Side-chain swaps in a minibinder against an archaeal universal stress protein

A phenylalanine on an exposed strand, with arginines and glutamates nearby, marked the binding site on this target, an archaeal member of the universal stress protein family. All structures and outcomes here were computed, and none was measured in a laboratory.

Target sequence: MTTSHKILVPFELPDADPVPPVIAELLDSIEVVVLGHYGLPEQTPPSTARDQFETGARAELETLARPFEDTTVSTTRLVFGRARDKTIDRVAVEEGCDVILTPGRVGAVERLFVPLRGEANFDRILSFVGELLTTNDASVTLFHADVESDRRPGEELLADATDRLVEAGVDADRIGRELAEGADASQSIVDIGAAYDLMILGETEPSLRDRILGAVPAQVTSDTDDPAFVVREPRRRGVVSQAICATTDLEEHR

Starting binder: MKISKYESERYIVYYFINDDGDPVAVAYNIIDGTDSTFYFDTEEEARRYIKDIPNLRKVLELV

Modelled complex:
Amino acid sequence: MTTSHKILVPFELPDADPVPPVIAELLDSIEVVVLGHYGLPEQTPPSTARDQFETGARAELETLARPFEDTTVSTTRLVFGRARDKTIDRVAVEEGCDVILTPGRVGAVERLFVPLRGEANFDRILSFVGELLTTNDASVTLFHADVESDRRPGEELLADATDRLVEAGVDADRIGRELAEGADASQSIVDIGAAYDLMILGETEPSLRDRILGAVPAQVTSDTDDPAFVVREPRRRGVVSQAICATTDLEEHR
Amino acid sequence: MKISKYESERYIVYYFINDDGDPVAVAYNIIDGTDSTFYFDTEEEARRYIKDIPNLRKVLELV
Repeated sequence: MTTSHKILVPFELPDADPVPPVIAELLDSIEVVVLGHYGLPEQTPPSTARDQFETGARAELETLARPFEDTTVSTTRLVFGRARDKTIDRVAVEEGCDVILTPGRVGAVERLFVPLRGEANFDRILSFVGELLTTNDASVTLFHADVESDRRPGEELLADATDRLVEAGVDADRIGRELAEGADASQSIVDIGAAYDLMILGETEPSLRDRILGAVPAQVTSDTDDPAFVVREPRRRGVVSQAICATTDLEEHR
Repeated sequence: MKISKYESERYIVYYFINDDGDPVAVAYNIIDGTDSTFYFDTEEEARRYIKDIPNLRKVLELV
């Protein structure tokens, strides 16, 4: 209970692809925030968006959220704006999400790929992976691309990560380790990860996060693009979240 | 942070500048019980949005 995760599931409206059923099942016991982002055309006033698009956008978002309503704690946010990636980050901060799901297609979750780098997000990534592995029989490959600037040997990093998963109750024979040397870490992660069902990676640098999130279309356009979980440090909720919570308390019946 | 509350027979609207400096409106629809969030590029765009909601009047300002 001391480490809990909250996952942002973003959709670009209209005409978003639903989350793969096996991914929704994987999240069955984890708190989810469903985000519908409706991108405003450059010349469209916000009042026009409300009058013309909001009803349809809300109906679509409610359909996309349905897999999470029966089995997970969920919050649904409908947001209008022009900057998709900025909006995803804003909502993740506002809702206290430490994981973001990227869109993708997958029929089964059997092989997880977990690239690990130095010290950033290490503990949070492994906590999340351990949680994901408690409800299934999937295997996980822990990966590190060893570069000369790393502060400690990759073997020690991967051994520490293995020990943490075993401590969390994951059988050691479900845990593989792979070390690469002298490679472009980011390209290796993308290339190797394509052979797996699901990638879990840290937001270690904005450029890597942007390459994963920015290279994946707002809607799924490739059968070879697997979904990924991007694990990040949650930021302290800002005053915007406080204002929204106060408003919700005053206006909701719950 | 300054939060402005506006009301009409259809909407309650909260307007504020978030921690990143973005103008934000949360519009609660009283008739159907739904809400949505609008992130604006400028305060001018936000003012127009609020002005375009019929009969909306400012009822409260929190500091």

That phenylalanine was Phe80. In the starting model, the binder's fourth strand paired with the target backbone at Leu78 and Phe80, while its helix lay against target Pro46 and Ser47.

The first mutant put glutamate in place of binder Asp22 and lysines in place of Thr37 and Phe38. Asp22, on the third strand, had formed salt bridges with target Lys86 and Arg90. On the fourth, Thr37 had hydrogen-bonded to target Arg77, Leu78 and Phe80, and Phe38 had touched Pro46, Arg50 and Phe80. Predicted binding was far weaker, and no reliable pose emerged. Lysines may have suited this arginine-rich surface poorly, but no single swap could be blamed.

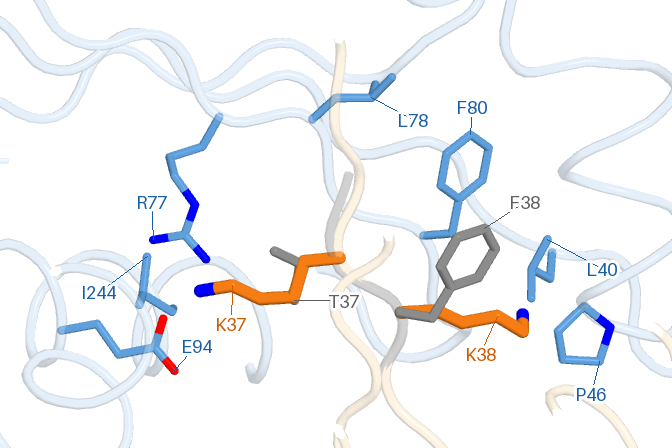
Lysines in place of binder Thr37 and Phe38, overlaid on the earlier pose near target Pro46, Arg77 and Phe80, with old side chains gray, new ones orange and target residues blue. Dashes in these pictures mark polar contacts in a single prediction; only those that persist from model to model count as bonds in the text.

Asparagine was tried in place of Ala27, a third-strand binder residue with no consistent target contact. Predicted affinity was lower. The binder could not be placed with confidence, perhaps because the larger, polar side chain disturbed its own packing.

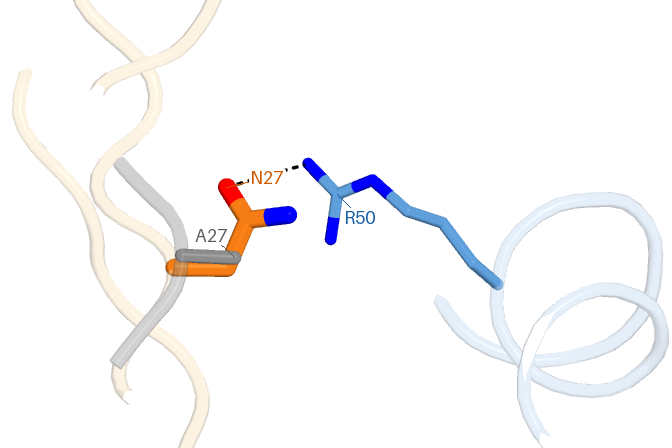
Asparagine in place of binder Ala27, near target Arg50.

On the binder's second strand, glutamine took the place of Tyr14, which had rested against target Thr247. The swap was predicted to destabilize the complex greatly. No dependable pose remained to inspect, though a flexible amide may have been a poor substitute for the ring's broad surface.

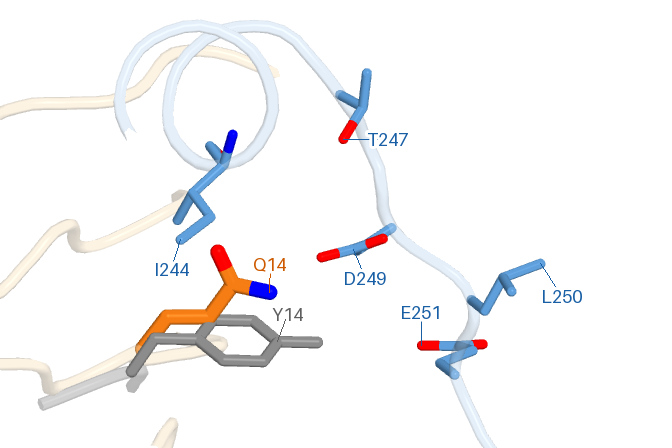
Glutamine in place of binder Tyr14, near target Ile244, Thr247 and Glu251.

Still on the starting design, threonine went in place of Ile53, a loop residue that only grazed target Arg50. Predicted binding was stronger, and this mutant became the current lead. Thr53 both packed against Arg50 and hydrogen-bonded to it, suggesting that a hydroxyl suited this charged neighbor better than plain hydrocarbon.

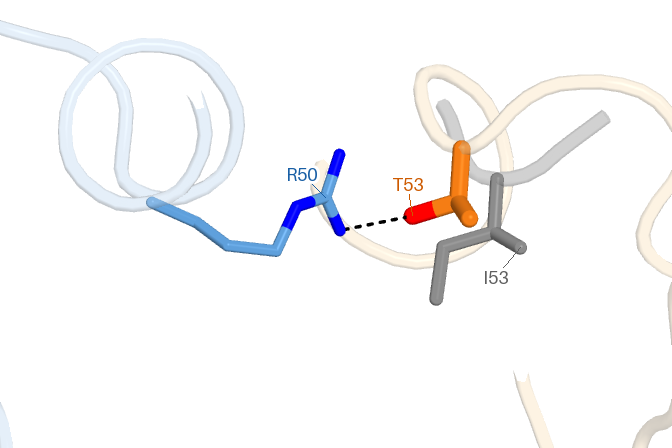
Threonine in place of binder Ile53, beside target Arg50.

Next came histidine in place of Tyr39, on the binder's fourth strand. The tyrosine had lain against target Val79, Thr87 and Arg90 and hydrogen-bonded to Glu94. Predicted affinity fell below that of the current lead. Histidine kept the backbone pairing with target Phe80 and the packing against Val79 and Arg90, but lost Thr87 and Glu94. Its shorter reach was the likely cost, despite contacts gained elsewhere.

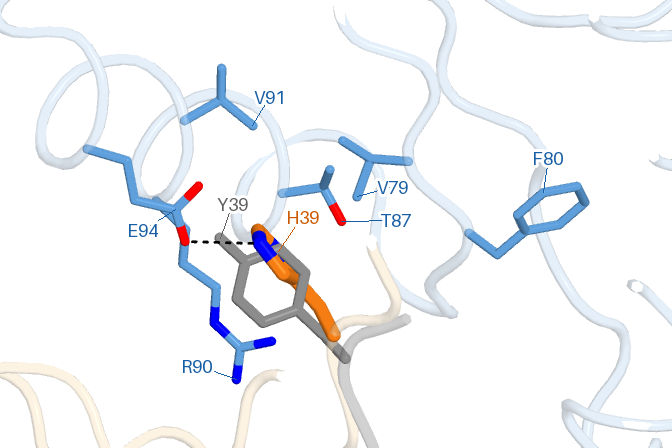
Histidine in place of binder Tyr39, among target Val79, Thr87, Arg90 and Glu94.

One position along, leucine stood in place of binder Phe40, which had touched target Pro46. This swap was predicted to stabilize the complex and was carried forward. Leu40 still met Pro46, while binder Phe38 lost that contact and binder Ser36 traded packing against target Leu78 for a hydrogen bond to Arg58. The smaller hydrophobic side chain may have let the strand settle more favorably.

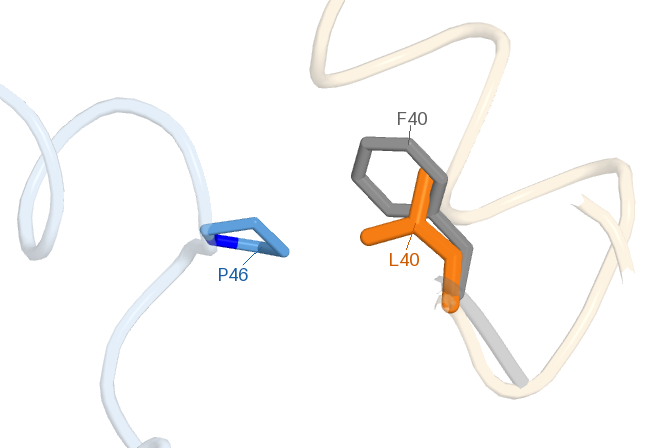
Leucine in place of binder Phe40, beside target Pro46.

Another mutant had serine in place of binder Tyr39, whose side chain still reached target Val79, Thr87, Arg90 and Glu94. Predicted binding was much weaker, and tyrosine stayed. There was no trustworthy pose, but together with the milder loss for histidine, the result suggested that both the ring and its far-reaching hydroxyl mattered.

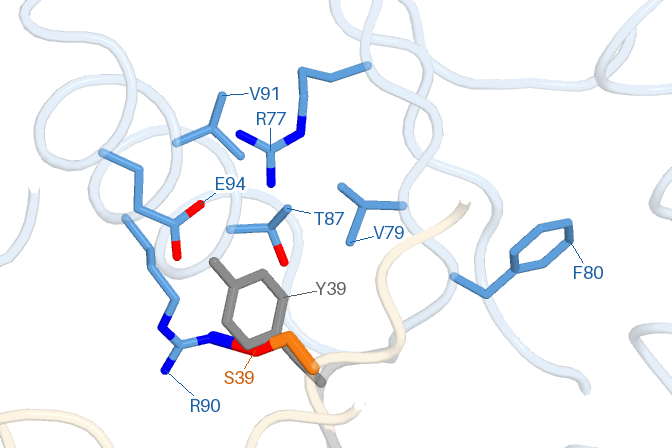
Serine in place of binder Tyr39, among target Val79, Arg90 and Glu94.

Tyrosine was put in place of Asp20, a binder loop residue without a regular partner on the target. Predicted affinity was essentially unchanged, and the swap was not kept. Tyr20 leaned on target Arg90 while binder Asp22 stopped packing there, so one contact may simply have replaced another.

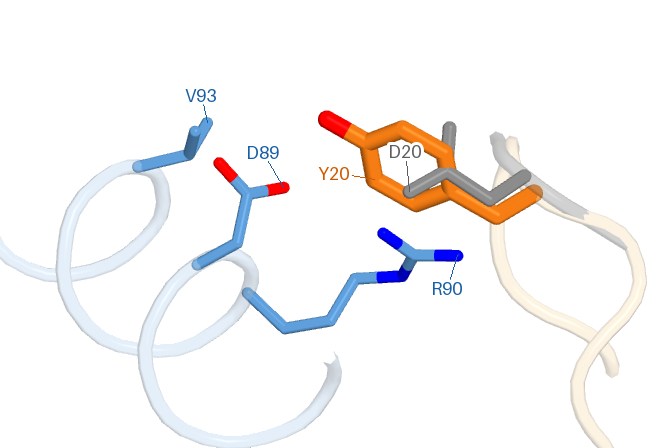
Tyrosine in place of binder Asp20, near target Asp89, Arg90 and Val93.

Serine then went in place of Thr34, which sat against target Arg58 at the start of the binder's fourth strand. The mutant had far lower predicted affinity and was dropped. Ser34 kept the packing and even added a hydrogen bond to Arg58, so local contacts did not explain the loss. The pose shifted, bringing binder Glu7 near the similarly charged target Glu251, with uncertain effect.

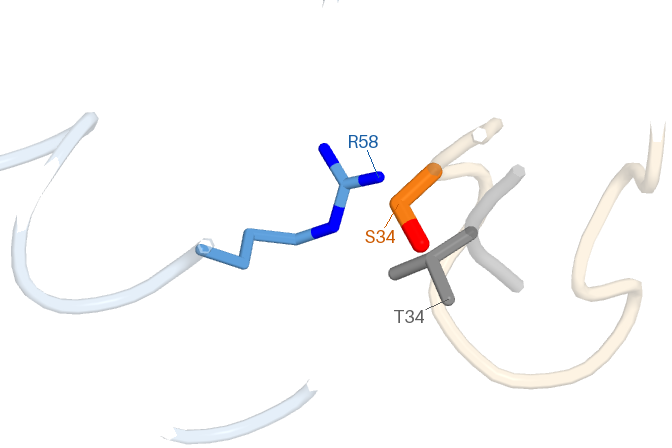
Serine in place of binder Thr34, beside target Arg58.

In a binder loop, leucine took the place of Asp32, which had no lasting target contact. Predicted binding strengthened, making this the current lead. Leu32 found no steady partner either, but the binder moved, setting its Met1 against target Ala243 and its Ile3 against Thr247. Binder Asp22 lost its salt bridges and Glu7 again approached target Glu251, so the contacts offered no clear reason for the gain.

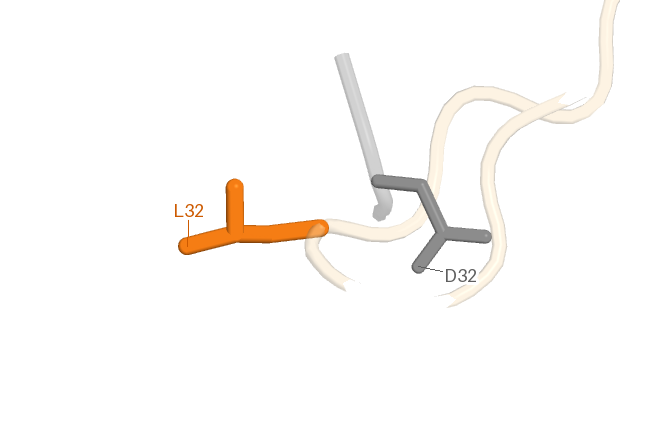
Leucine in place of binder Asp32, with the old binder overlaid on the new pose and no target residue near enough to draw.

Isoleucine was tested in place of Tyr28, a third-strand binder residue touching target Ile244. It was predicted to destabilize the complex and was set aside. In a shifted pose, Ile28 met target Glu251, and binder Met1 and Ile3 left target Ala243. A branched side chain may have supported this face of the sheet less well than a flat ring.

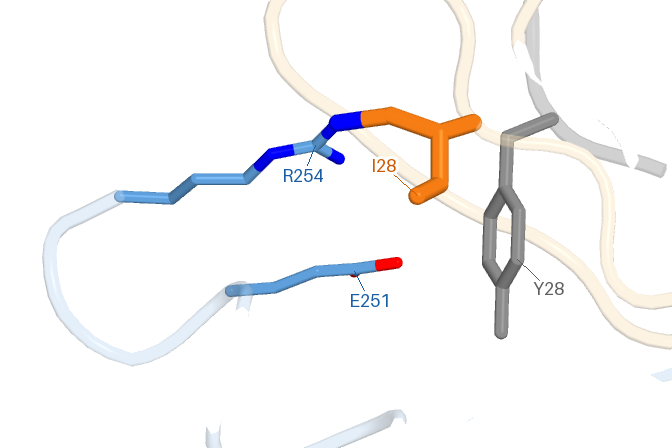
Isoleucine in place of binder Tyr28, near target Glu251 and Arg254, with the old binder overlaid on the new pose.

A triple mutant carried lysine in place of binder Ile30, alanine in place of Thr34 and proline in place of Asp35. Ile30, in a loop, had no steady target contact. On the fourth strand, Thr34 by then only brushed target Glu54, and Asp35 skimmed Glu54, Arg58 and Leu78. Predicted affinity was higher, and all three swaps entered the current lead. As the pose moved, Ala34 packed against target Arg58 and the Pro35 backbone hydrogen-bonded to it, while Lys30 remained without a partner. Binder Asp22 regained its salt bridges, and Leu32 reached target Glu54. Proline may have stiffened the strand's entrance while removing a negative charge near Glu54, but no swap was tested alone.

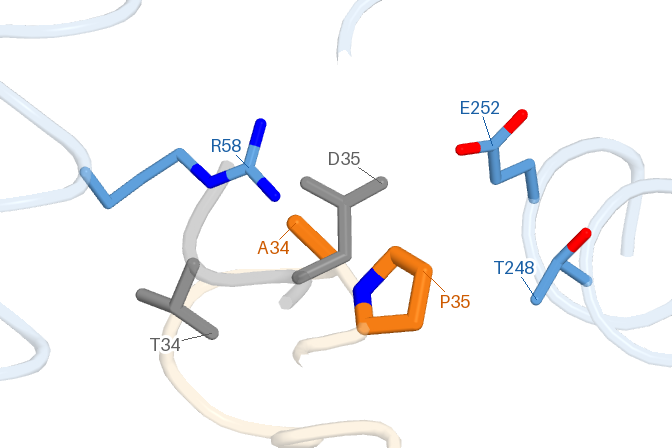
Alanine and proline in place of binder Thr34 and Asp35, near target Arg58, Thr248 and Glu252.

Phenylalanine followed in place of binder Tyr28, which now lay against target Glu251. Predicted binding stayed about the same, and tyrosine was retained. Phe28 made no persistent target contact, suggesting that the hydroxyl was dispensable and that the ring served mainly the binder's own structure.

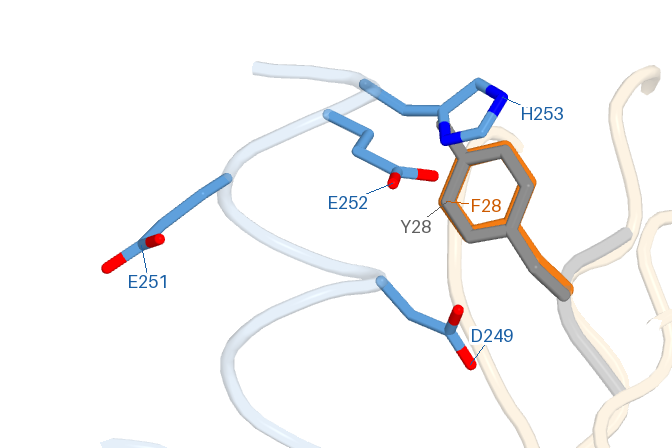
Phenylalanine in place of binder Tyr28, near target Asp249, Glu251 and His253.

Along the binder's fourth strand, one mutant combined phenylalanine in place of Ser36, lysine in place of Thr37 and histidine in place of Tyr39. The old residues had lined the target strand and hydrogen-bonded to target Glu54, Arg77 and Glu94, respectively. Together the swaps were predicted to destabilize the complex severely, and none was kept. No convincing pose was found. Histidine had already been unfavorable alone, and added bulk and positive charge may have further disrupted strand pairing.

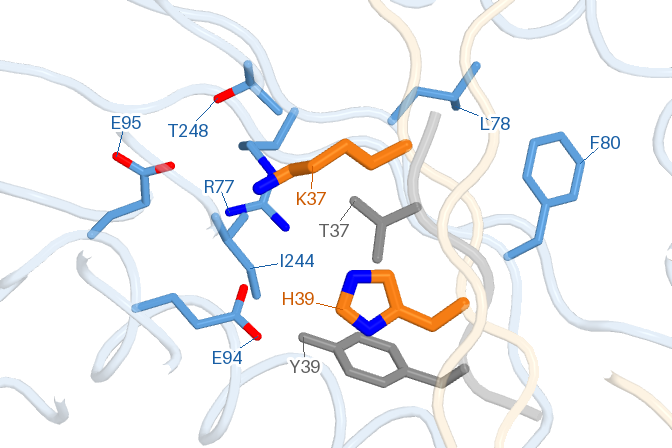
Lysine and histidine in place of binder Thr37 and Tyr39, overlaid on the earlier pose near target Arg77, Phe80 and Glu94.

Tyrosine went in place of the binder's loop residue Leu32, which had come to rest across target Glu54, Thr55 and Arg58. Predicted binding was weaker than for the current lead. Tyr32 hydrogen-bonded to Thr55 but gave up Glu54 and Arg58, and binder Ala34 also lost Arg58. The rigid ring probably fitted this helix surface less well than leucine.

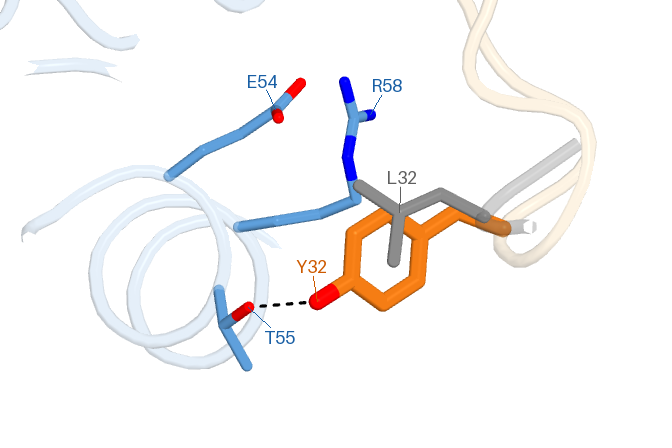
Tyrosine in place of binder Leu32, beside target Glu54, Thr55 and Arg58.

The best design overall therefore carried Lys30, Leu32, Ala34, Pro35, Leu40 and Thr53. Its interface was confidently modelled, and its predicted binding was far stronger than the starting binder's.

Final binder: MKISKYESERYIVYYFINDDGDPVAVAYNKILGAPSTFYLDTEEEARRYIKDTPNLRKVLELV

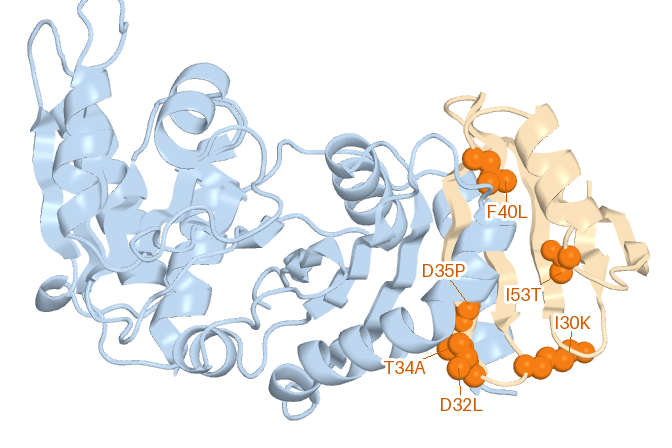
The whole final complex, with the target pale blue, the binder pale orange and side chains that differ from the start as orange spheres.

The predictions favored a binder strand paired with target Leu78 and Phe80, carrying small hydroxyl side chains at Ser36 and Thr37, a ring at Phe38, and Tyr39 reaching across target Val79 to Glu94. Around it, they favored a modest hydrophobic Leu40 on target Pro46, a hydrogen-bonding Thr53 at target Arg50, and Leu32 with Ala34 and Pro35, as a group, near target Arg58. The best design also kept aromatic Tyr14 against target Thr247, a ring at binder position 28, and acidic side chains facing target Arg82, Lys86 and Arg90. The predictions argued against shrinking binder Tyr39, giving up the rings at Tyr14 or Tyr28, and combinations that put lysine into the pairing strand, as well as asparagine at binder position 27, tyrosine at 32 and serine at 34.